Q: The target is a peptidylprolyl isomerase from Flavobacteriales, possibly a single domain of it.

Target sequence: MGKVTESEKKSIKAKFLEFQKKGLLSYGKYLKEQQESASKSESKDAYKKYISEQIESNNRRIKEIDDKSDEELDVTNNN

Starting nanobody, numbered sequentially along the chain: QVQLQESGGGLVQAGGSLRVSCAASGRTSSIQVMAWFRQAPGKEREFLAAMNTRGIKYYGDSVRGRFTISRDYAKNSVDLQLDGLRPEDTAVYYCAALGLISPGKFVDGYVYWGQGTQVTVSS

Predicted starting complex, target first:
């Protein structure tokens, strides 16, 4: 295996964080579809609350990735 | 924790095709993303393609339309079909995987690498 520089390690990790985020965005779209389906049906309030909580949790994970990505890529705010 | 094994590299004439494969073993359930990179001598490692656990695919700009990533569920492998090969595609092709270190640490994944497989494209 060829050696990977520290700069390359940061770029590669940022790419993987980007891919994780794309997965969460796709799951978030699925959750919103479930939320719309529940509002059109006679779904119980407990299920509607569960879906809402899953959306909130998913949004928190997206934010965690965004925060981590800024840490890995932000070289202009070193002061 | 996770081991990756590339195969399928070799020598091919310009315009030809190769299929490189990456088999994963170990804690494969921890894998969130599998990806292909390549590195030519004297150059940085270049992203080619990736696939997540839901089968969503991502491609690098330089290889869009020529390379195709796919999953072989029976072999638990992620393959890259290399079509329309050119001499500038000559490189060592590396498989990579992002695997979670622990279930509770979603953003604290580790990047595992295979040993690489050489692809050489002659004119």
């Amino acid at each position: 295996m060829g050696k990977v520089t520290e700069s390359e390690k940061k770029s590669i990790k940022a790419k993987f964080l980007e891919f994780q985020k794309k997965g969460l965005l796709s799951y978030g779209k699925y959750l919103k579809e479930q939320q719309e389906s529940a509002s059109k049906s006679e779904s119980k309030d407990a299920y509607k609350k569960y879906i809402s909580e899953q959306i909130e949790s998913n949004n928190r994970r997206i934010k965690e990735i965004d925060d981590k990505s800024d840490e890995e890529l932000d070289v202009t705010n070193n002061n | 924790q996770v081991q990756l094994q590339e195969s399928g590299g070799g020598l091919v004439q310009a315009g030809g095709s190769l299929r490189v494969s990456c088999a994963a073993s170990g804690r494969t359930s921890s894998i969130q993303v599998m990806a292909w990179f390549r590195q030519a001598p004297g150059k940085e490692r270049e992203f080619l393609a990736a696939m997540n656990t839901r089968g969503i695919k991502y491609y690098g700009d330089s290889v869009r339309g020529r390379f195709t990533i796919s999953r072989d569920y029976a072999k638990n492998s992620v393959d890259l079909q290399l079509d329309g090969l050119r001499p500038e595609d000559t490189a060592v092709y590396y498989c990579a995987a992002l695997g979670l270190i622990s279930p509770g640490k979603f953003v604290d994944g580790y990047v595992y690498w295979g040993q690489g497989t050489q692809v050489t494209v002659s004119s």

A: All structures and binding effects here are model predictions, so experiments might show something different.

Q: Assume L98I and G109L are introduced into the binder's CDR3. Is binding predicted to drop?

A: Yes, it is predicted to drop. Originally, L98 rests against the target's F16 and Q20, and the G109 backbone hydrogen-bonds to the target's K13. The variant cannot be placed reliably, so its contacts are unknown and neither substitution can be singled out. The starting design remains the current lead.

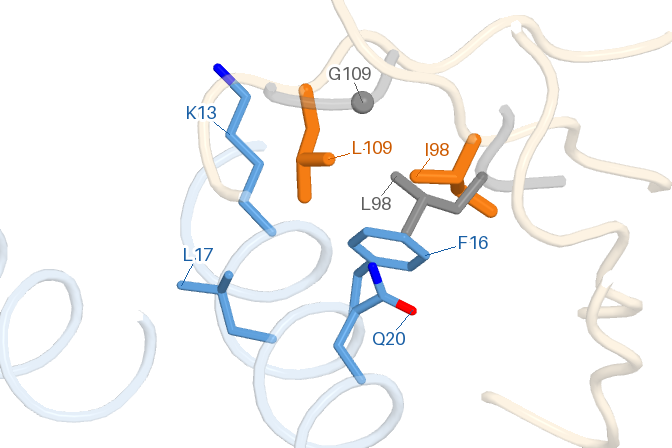
L98I and G109L near the target's K13, F16 and Q20, with old side chains gray, new ones orange and target residues blue. Only one of the repeated predictions is pictured each time, with dashes for its possible hydrogen bonds; the description keeps to bonds found in a majority of the models.

Q: Is the L100T variant predicted to improve on the current lead?

A: No, it is a step backward. L100 in CDR3 only grazes the target's Q20, and the smaller, polar threonine leaves the pose uncertain. So faint a contact does not explain the loss.

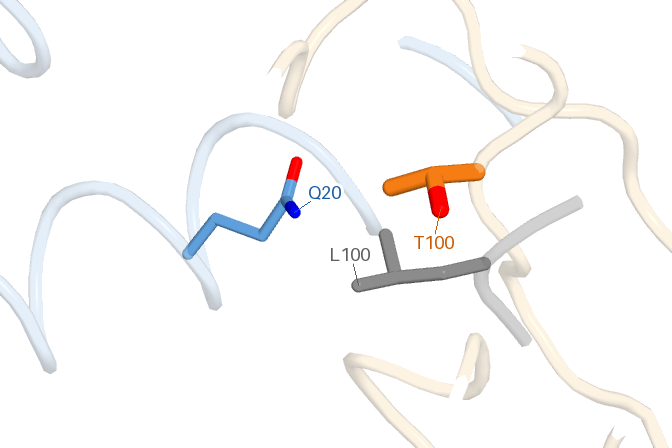
L100T beside the target's Q20.

Q: Briefly: G109R and predicted binding?

A: It improves. Arginine gives up glycine's backbone hydrogen bond to the target's K13 and forms one with Q20, perhaps helped by its long reach. The pose also shifts: the binder's V107 meets the target's K68 and its E44 bonds to T5, while its R45 and Y58 lose hydrogen bonds to the target's backbone. The gain may reflect this whole rearrangement. G109R enters the current lead.

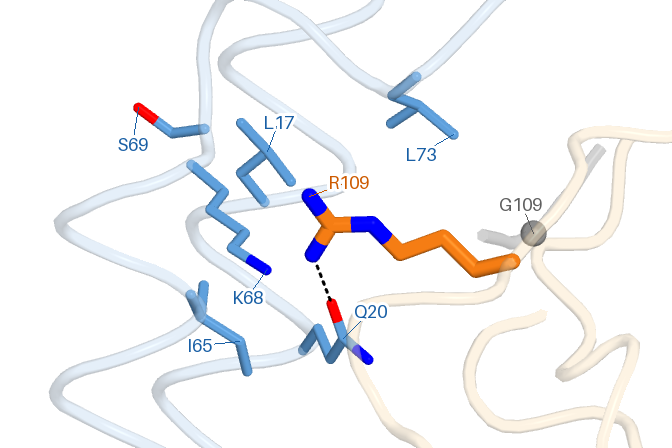
G109R with the target's L17, Q20, I65 and K68.

Q: Is Y58L with F106Y predicted to gain affinity?

A: No, predicted affinity falls sharply. Y58 in CDR2 lies against the target's F19. F106 in CDR3 touches the target's L24 and R61, and its backbone bonds to Q20. One substitution removes a ring and the other adds a hydroxyl, but without a dependable pose the cause stays open.

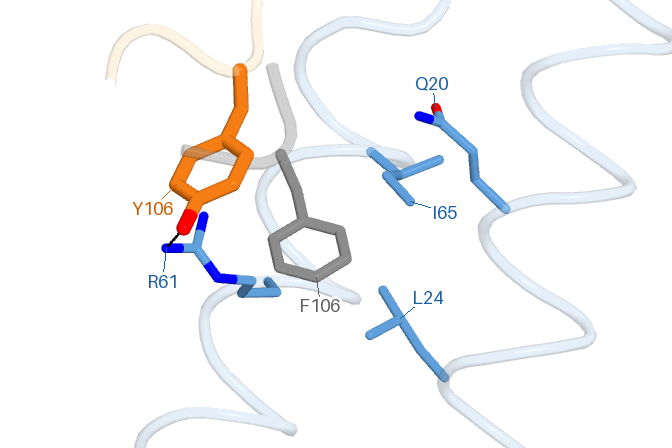
F106Y among the target's Q20, L24, R61 and I65.

Q: Is I56F a predicted upgrade over the current lead?

A: No, it is a large downgrade. I56 in CDR2 just brushes the target's S26, and the phenylalanine variant finds no trustworthy placement. The larger ring may be hard to accommodate in this particular design, though no contact shows that.

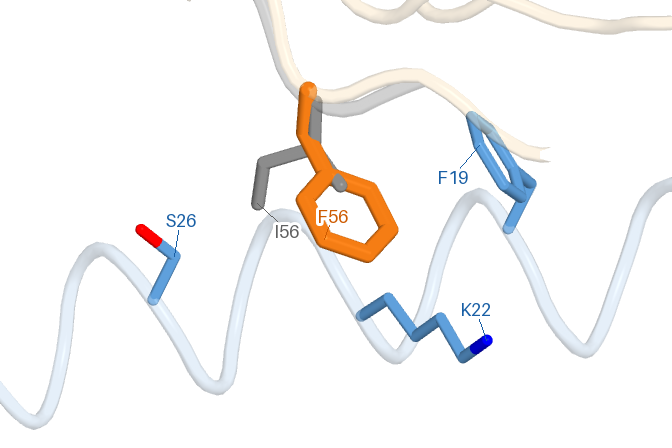
I56F near the target's F19, K22 and S26, with the variant laid onto the earlier design's pose.

Q: Quick question: do K57T and V111I make the modelled binding better?

A: No, it stays about the same. Position 57 in CDR2 has no lasting target contact either way. At 111 in CDR3, isoleucine touches the target's F16, L73 and V75 just as valine does, so its extra carbon finds no new partner. Neither substitution is kept.

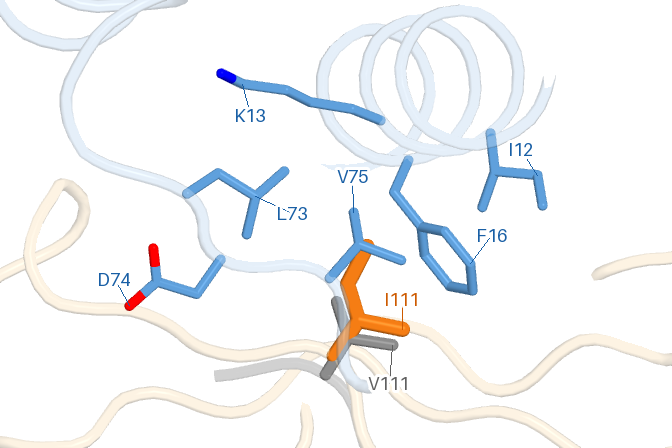
V111I with the target's F16, L73 and V75.

Q: Assume Y58D and V111I are introduced. Is binding predicted to drop?

A: No, it is predicted to rise. D58 keeps tyrosine's contact with the target's F19, despite sitting near the like-charged E18, and I111 keeps valine's partners. Elsewhere, the binder's V33 reaches the target's Q20, its N52 bonds to the F19 backbone, and its R54 meets G23. Since V111I brought no gain alongside K57T, Y58D may matter more, but it is not tested alone. Both join the current lead.

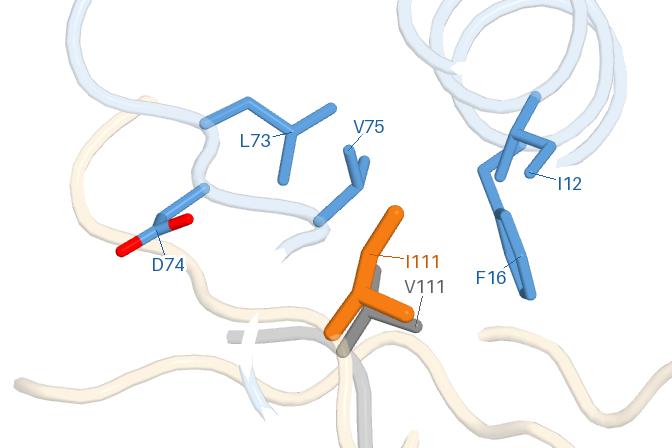
V111I with the target's I12, F16, L73 and V75.

Q: Is the variant with R54T and I111F predicted to improve on the current lead?

A: No, it is a big step backward. R54 in CDR2 lies along the target's G23, S26 and Y27 and hydrogen-bonds to S26, while I111 sits against F16, L73 and V75. The variant has no reliable pose. Threonine may be too short, or phenylalanine too bulky, or both.

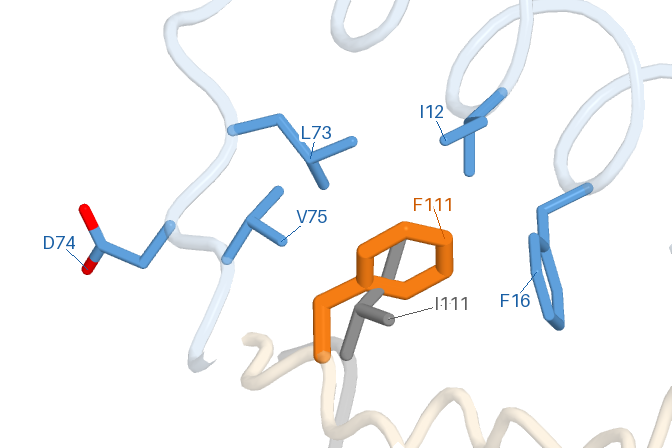
I111F near the target's F16, L73 and V75.

Q: Briefly: I56F, R109Y and Y110K together, and predicted binding?

A: It improves. Where I56 touches only the target's K22, F56 spreads across F19, K22, G23 and S26, a helix surface where side-chain-free G23 plausibly leaves room for a ring. Y109 keeps arginine's contact with the target's L17 but loses its hydrogen bonds to Q20 and the K68 backbone. K110 loses tyrosine's hold on the target's N77. The binder's D58 also gains a salt bridge with the target's K22.

All three enter the current lead, and this round cannot divide the credit. I56F alone fared badly earlier, so its effect appears to depend on the surrounding sequence.

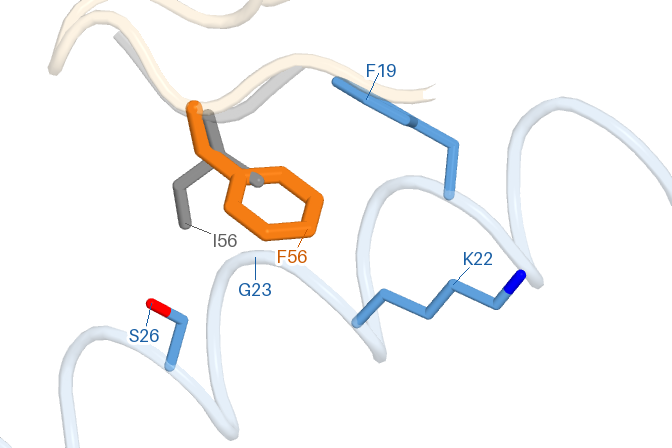
I56F with the target's F19, K22, G23 and S26, with the old binder laid onto the new pose.

Q: Is F56I a predicted gain-of-affinity substitution?

A: No, it greatly reduces predicted affinity. Isoleucine still touches the target's F19 and K22 but loses G23 and S26. This reversal isolates position 56: in the current lead the phenylalanine matters, probably because its broad ring covers more of the helix.

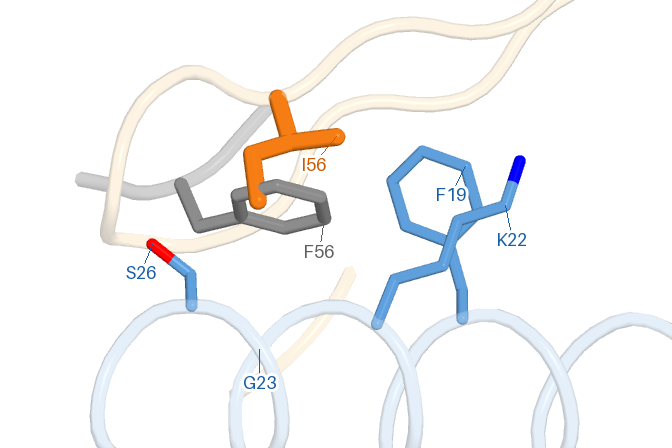
F56I against the target's F19, K22, G23 and S26.

Q: Is F56N with F106E a predicted upgrade?

A: No, it is a steep downgrade. N56 retains only the target's F19. E106 holds no steady contact, whereas F106 nestles among the target's Q20, L24, R61 and I65, and the binder's neighboring V107 loses I65 and K68. Both sites seem to prefer nonpolar bulk, though their effects cannot be separated here.

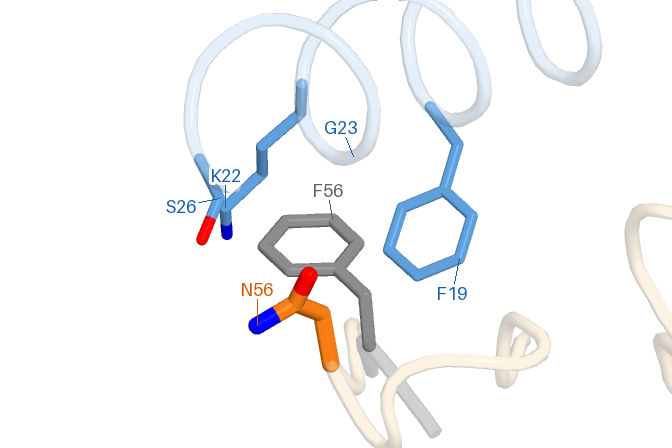
F56N against the target's F19, K22, G23 and S26.

Q: Quick question: do N52K and L98V make the modelled binding better?

A: No, it gets much worse. Position 52 in CDR2 still touches the target's F19, and 98 still touches F16. However, the binder's R54 loses the target's Y27, its A96 loses F16, and its R45 loses E8. A long, charged lysine or a shorter valine might disturb the seating, but the contacts do not say which.

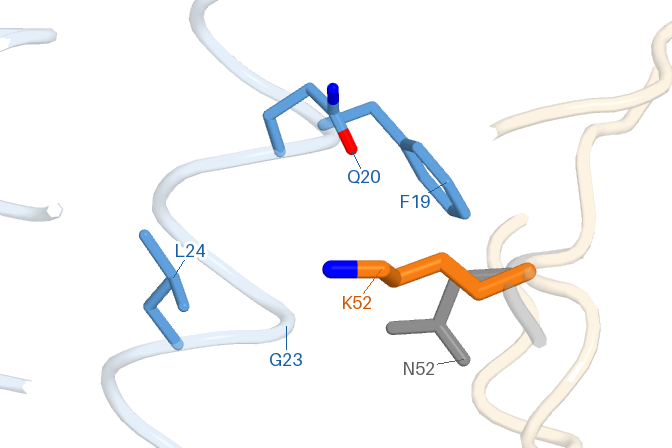
N52K near the target's F19, Q20, G23 and L24.

Q: Assume F56L, D58R and F106I are introduced. Is binding predicted to drop?

A: Yes, it is predicted to drop. Like isoleucine, L56 keeps the target's F19 and K22 but loses G23 and S26. R58 trades the salt bridge with the target's K22 for one with E18, and comes close to the like-charged K15. I106 keeps phenylalanine's partners and adds the target's E64, including a backbone hydrogen bond. Losing the ring at 56 is a plausible cause, though it is not isolated.

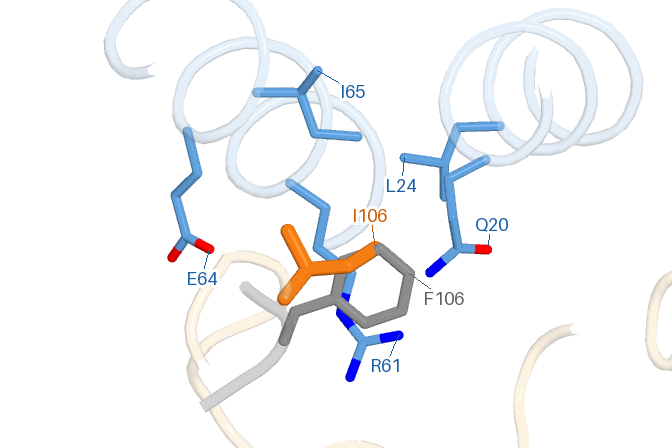
F106I among the target's Q20, L24, R61, E64 and I65.

Q: Is the A50I variant predicted to improve on the current lead?

A: No, it is a step backward. A50 in CDR2 touches the target's F19, and isoleucine reaches F16 too. But the binder's framework contacts change, with R45 and W113 both losing the target's M1. The branched side chain may crowd the two rings and nudge the binder, so an added contact need not be a gain.

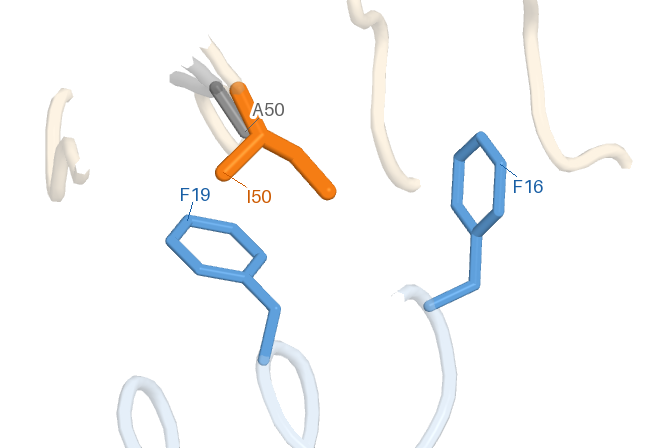
A50I beside the target's F16 and F19.

Q: Briefly: D58V with I111E, and predicted binding?

A: It is badly impaired. V58 stays against the target's F19 but cannot form the salt bridge with K22. E111 loses isoleucine's contact with the target's K13 and puts a charge beside the nonpolar F16, which the binder's A96 no longer touches. Either change could be costly.

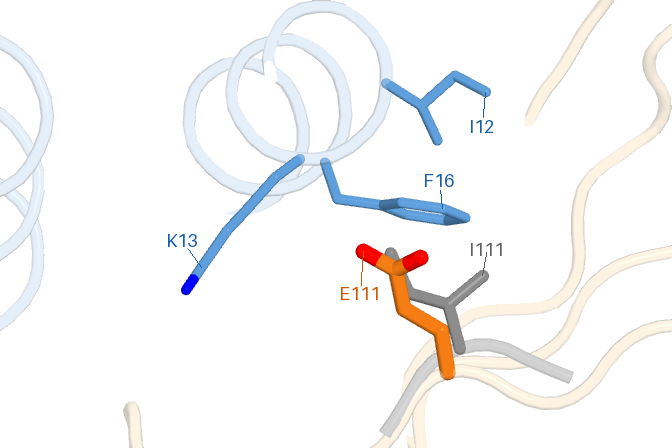
I111E near the target's I12, K13 and F16.

Q: Is L98P a predicted gain-of-affinity substitution?

A: No, predicted affinity is about unchanged. Proline touches the target's F16 as leucine does, while the binder's Y109 moves from the target's L17 to K13 and Q20. The loop seems able to absorb the rigid ring, so a smaller side chain at 98 is not necessarily harmful. The current lead keeps L98.

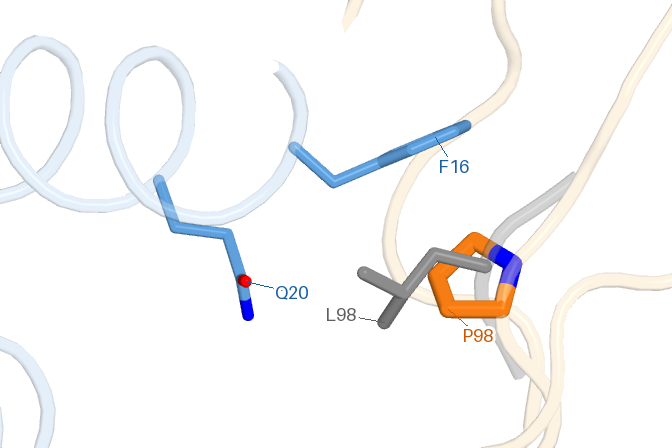
L98P beside the target's F16 and Q20.

Q: Is R54Y a predicted upgrade?

A: No, it is a downgrade. R54 lies against the target's Y27, near the like-charged R61. Tyrosine keeps Y27, removes that charge pairing, and adds contact with G23, including a hydrogen bond to its backbone. These changes look favorable and leave the loss unexplained, although the binder's R45 does lose the target's M1.

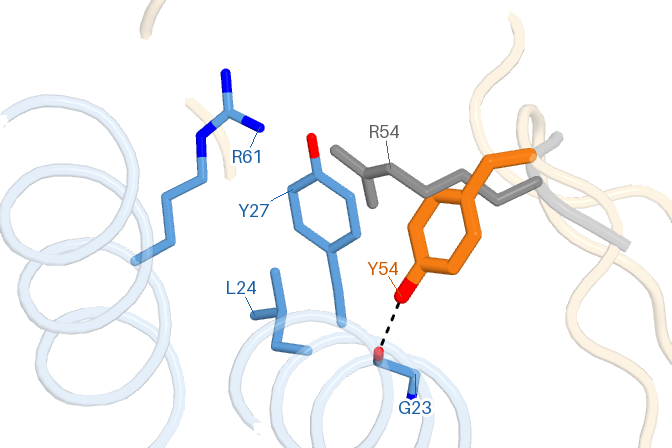
R54Y with the target's G23, Y27 and R61.

Q: Quick question: does M51R make the modelled binding better?

A: No, it stays about the same. Both side chains at this CDR2 position merely skim the target's F19, which may be why adding a charge matters little. M51 stays.

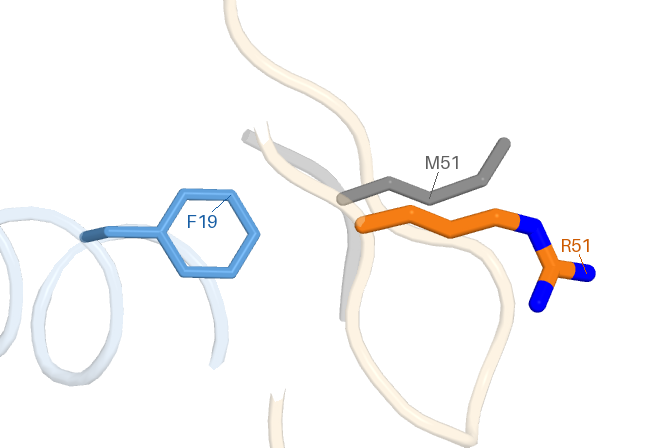
M51R near the target's F19.

Q: Assume Y109D is introduced. Is binding predicted to drop?

A: No, it is predicted to stay level. Aspartate exchanges tyrosine's contact with the target's L17 for a salt bridge with K13, and the binder's L98 regains Q20. The two arrangements appear to be worth about the same, and Y109 stays.

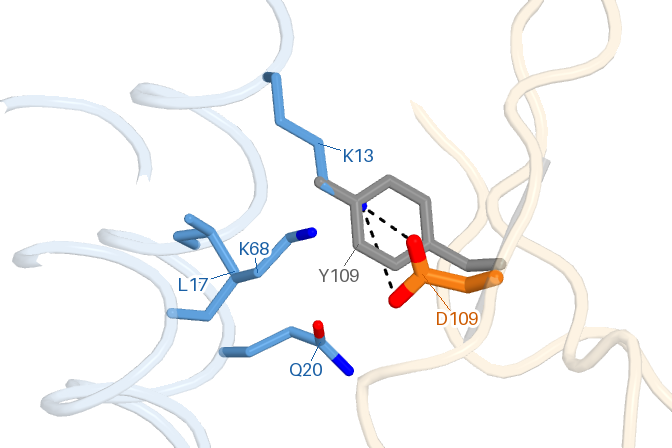
Y109D with the target's K13, L17 and Q20.

Q: Which design is best overall?

A: The one from round nine, carrying I56F, Y58D, G109Y, Y110K and V111I relative to the start. It is predicted to bind far better than the starting nanobody, with a confidently modelled interface.

Its sequence: QVQLQESGGGLVQAGGSLRVSCAASGRTSSIQVMAWFRQAPGKEREFLAAMNTRGFKDYGDSVRGRFTISRDYAKNSVDLQLDGLRPEDTAVYYCAALGLISPGKFVDYKIYWGQGTQVTVSS

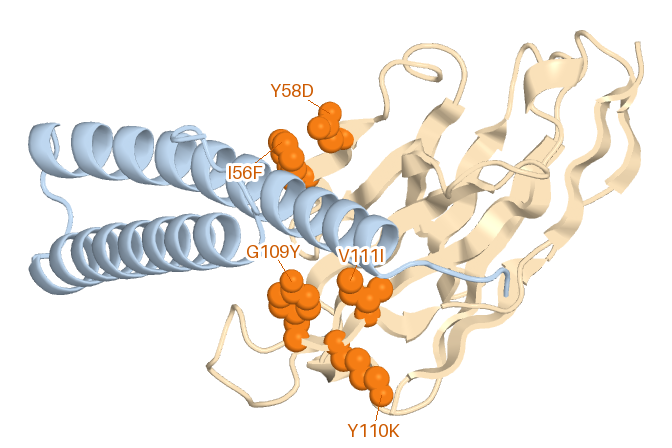
The whole final complex, with the target pale blue, the binder pale orange and side chains that differ from the start as orange spheres.

Q: What does this target want from a binder?

A: The predictions favor nonpolar cover for the target's helical face around F16 and F19. The binder's V33, A35, F37, A96, L98 and I111 surround F16, and its A50, N52, F56 and D58 meet F19. Framework residues R45, Y94 and W113 hold the target's N-terminal end.

The clearest preference is phenylalanine at binder position 56, spanning the target's F19 to S26, though it helps only in the later sequence context. The predictions also favor small alanine at 50, arginine over tyrosine at 54, and leucine over threonine at 100. Less certainly, because the substitutions came in groups, they favor aspartate at 58 facing the target's K22, a large hydrophobic residue at 106 against its L24 and I65, and a medium aliphatic one at 111. There is some freedom at 51, at 98, and at 109, where tyrosine and aspartate do about equally well.

They argue against shrinking 56 once the ring is seated, crowding 50 and, more tentatively, placing charges at 52, 106 or 111.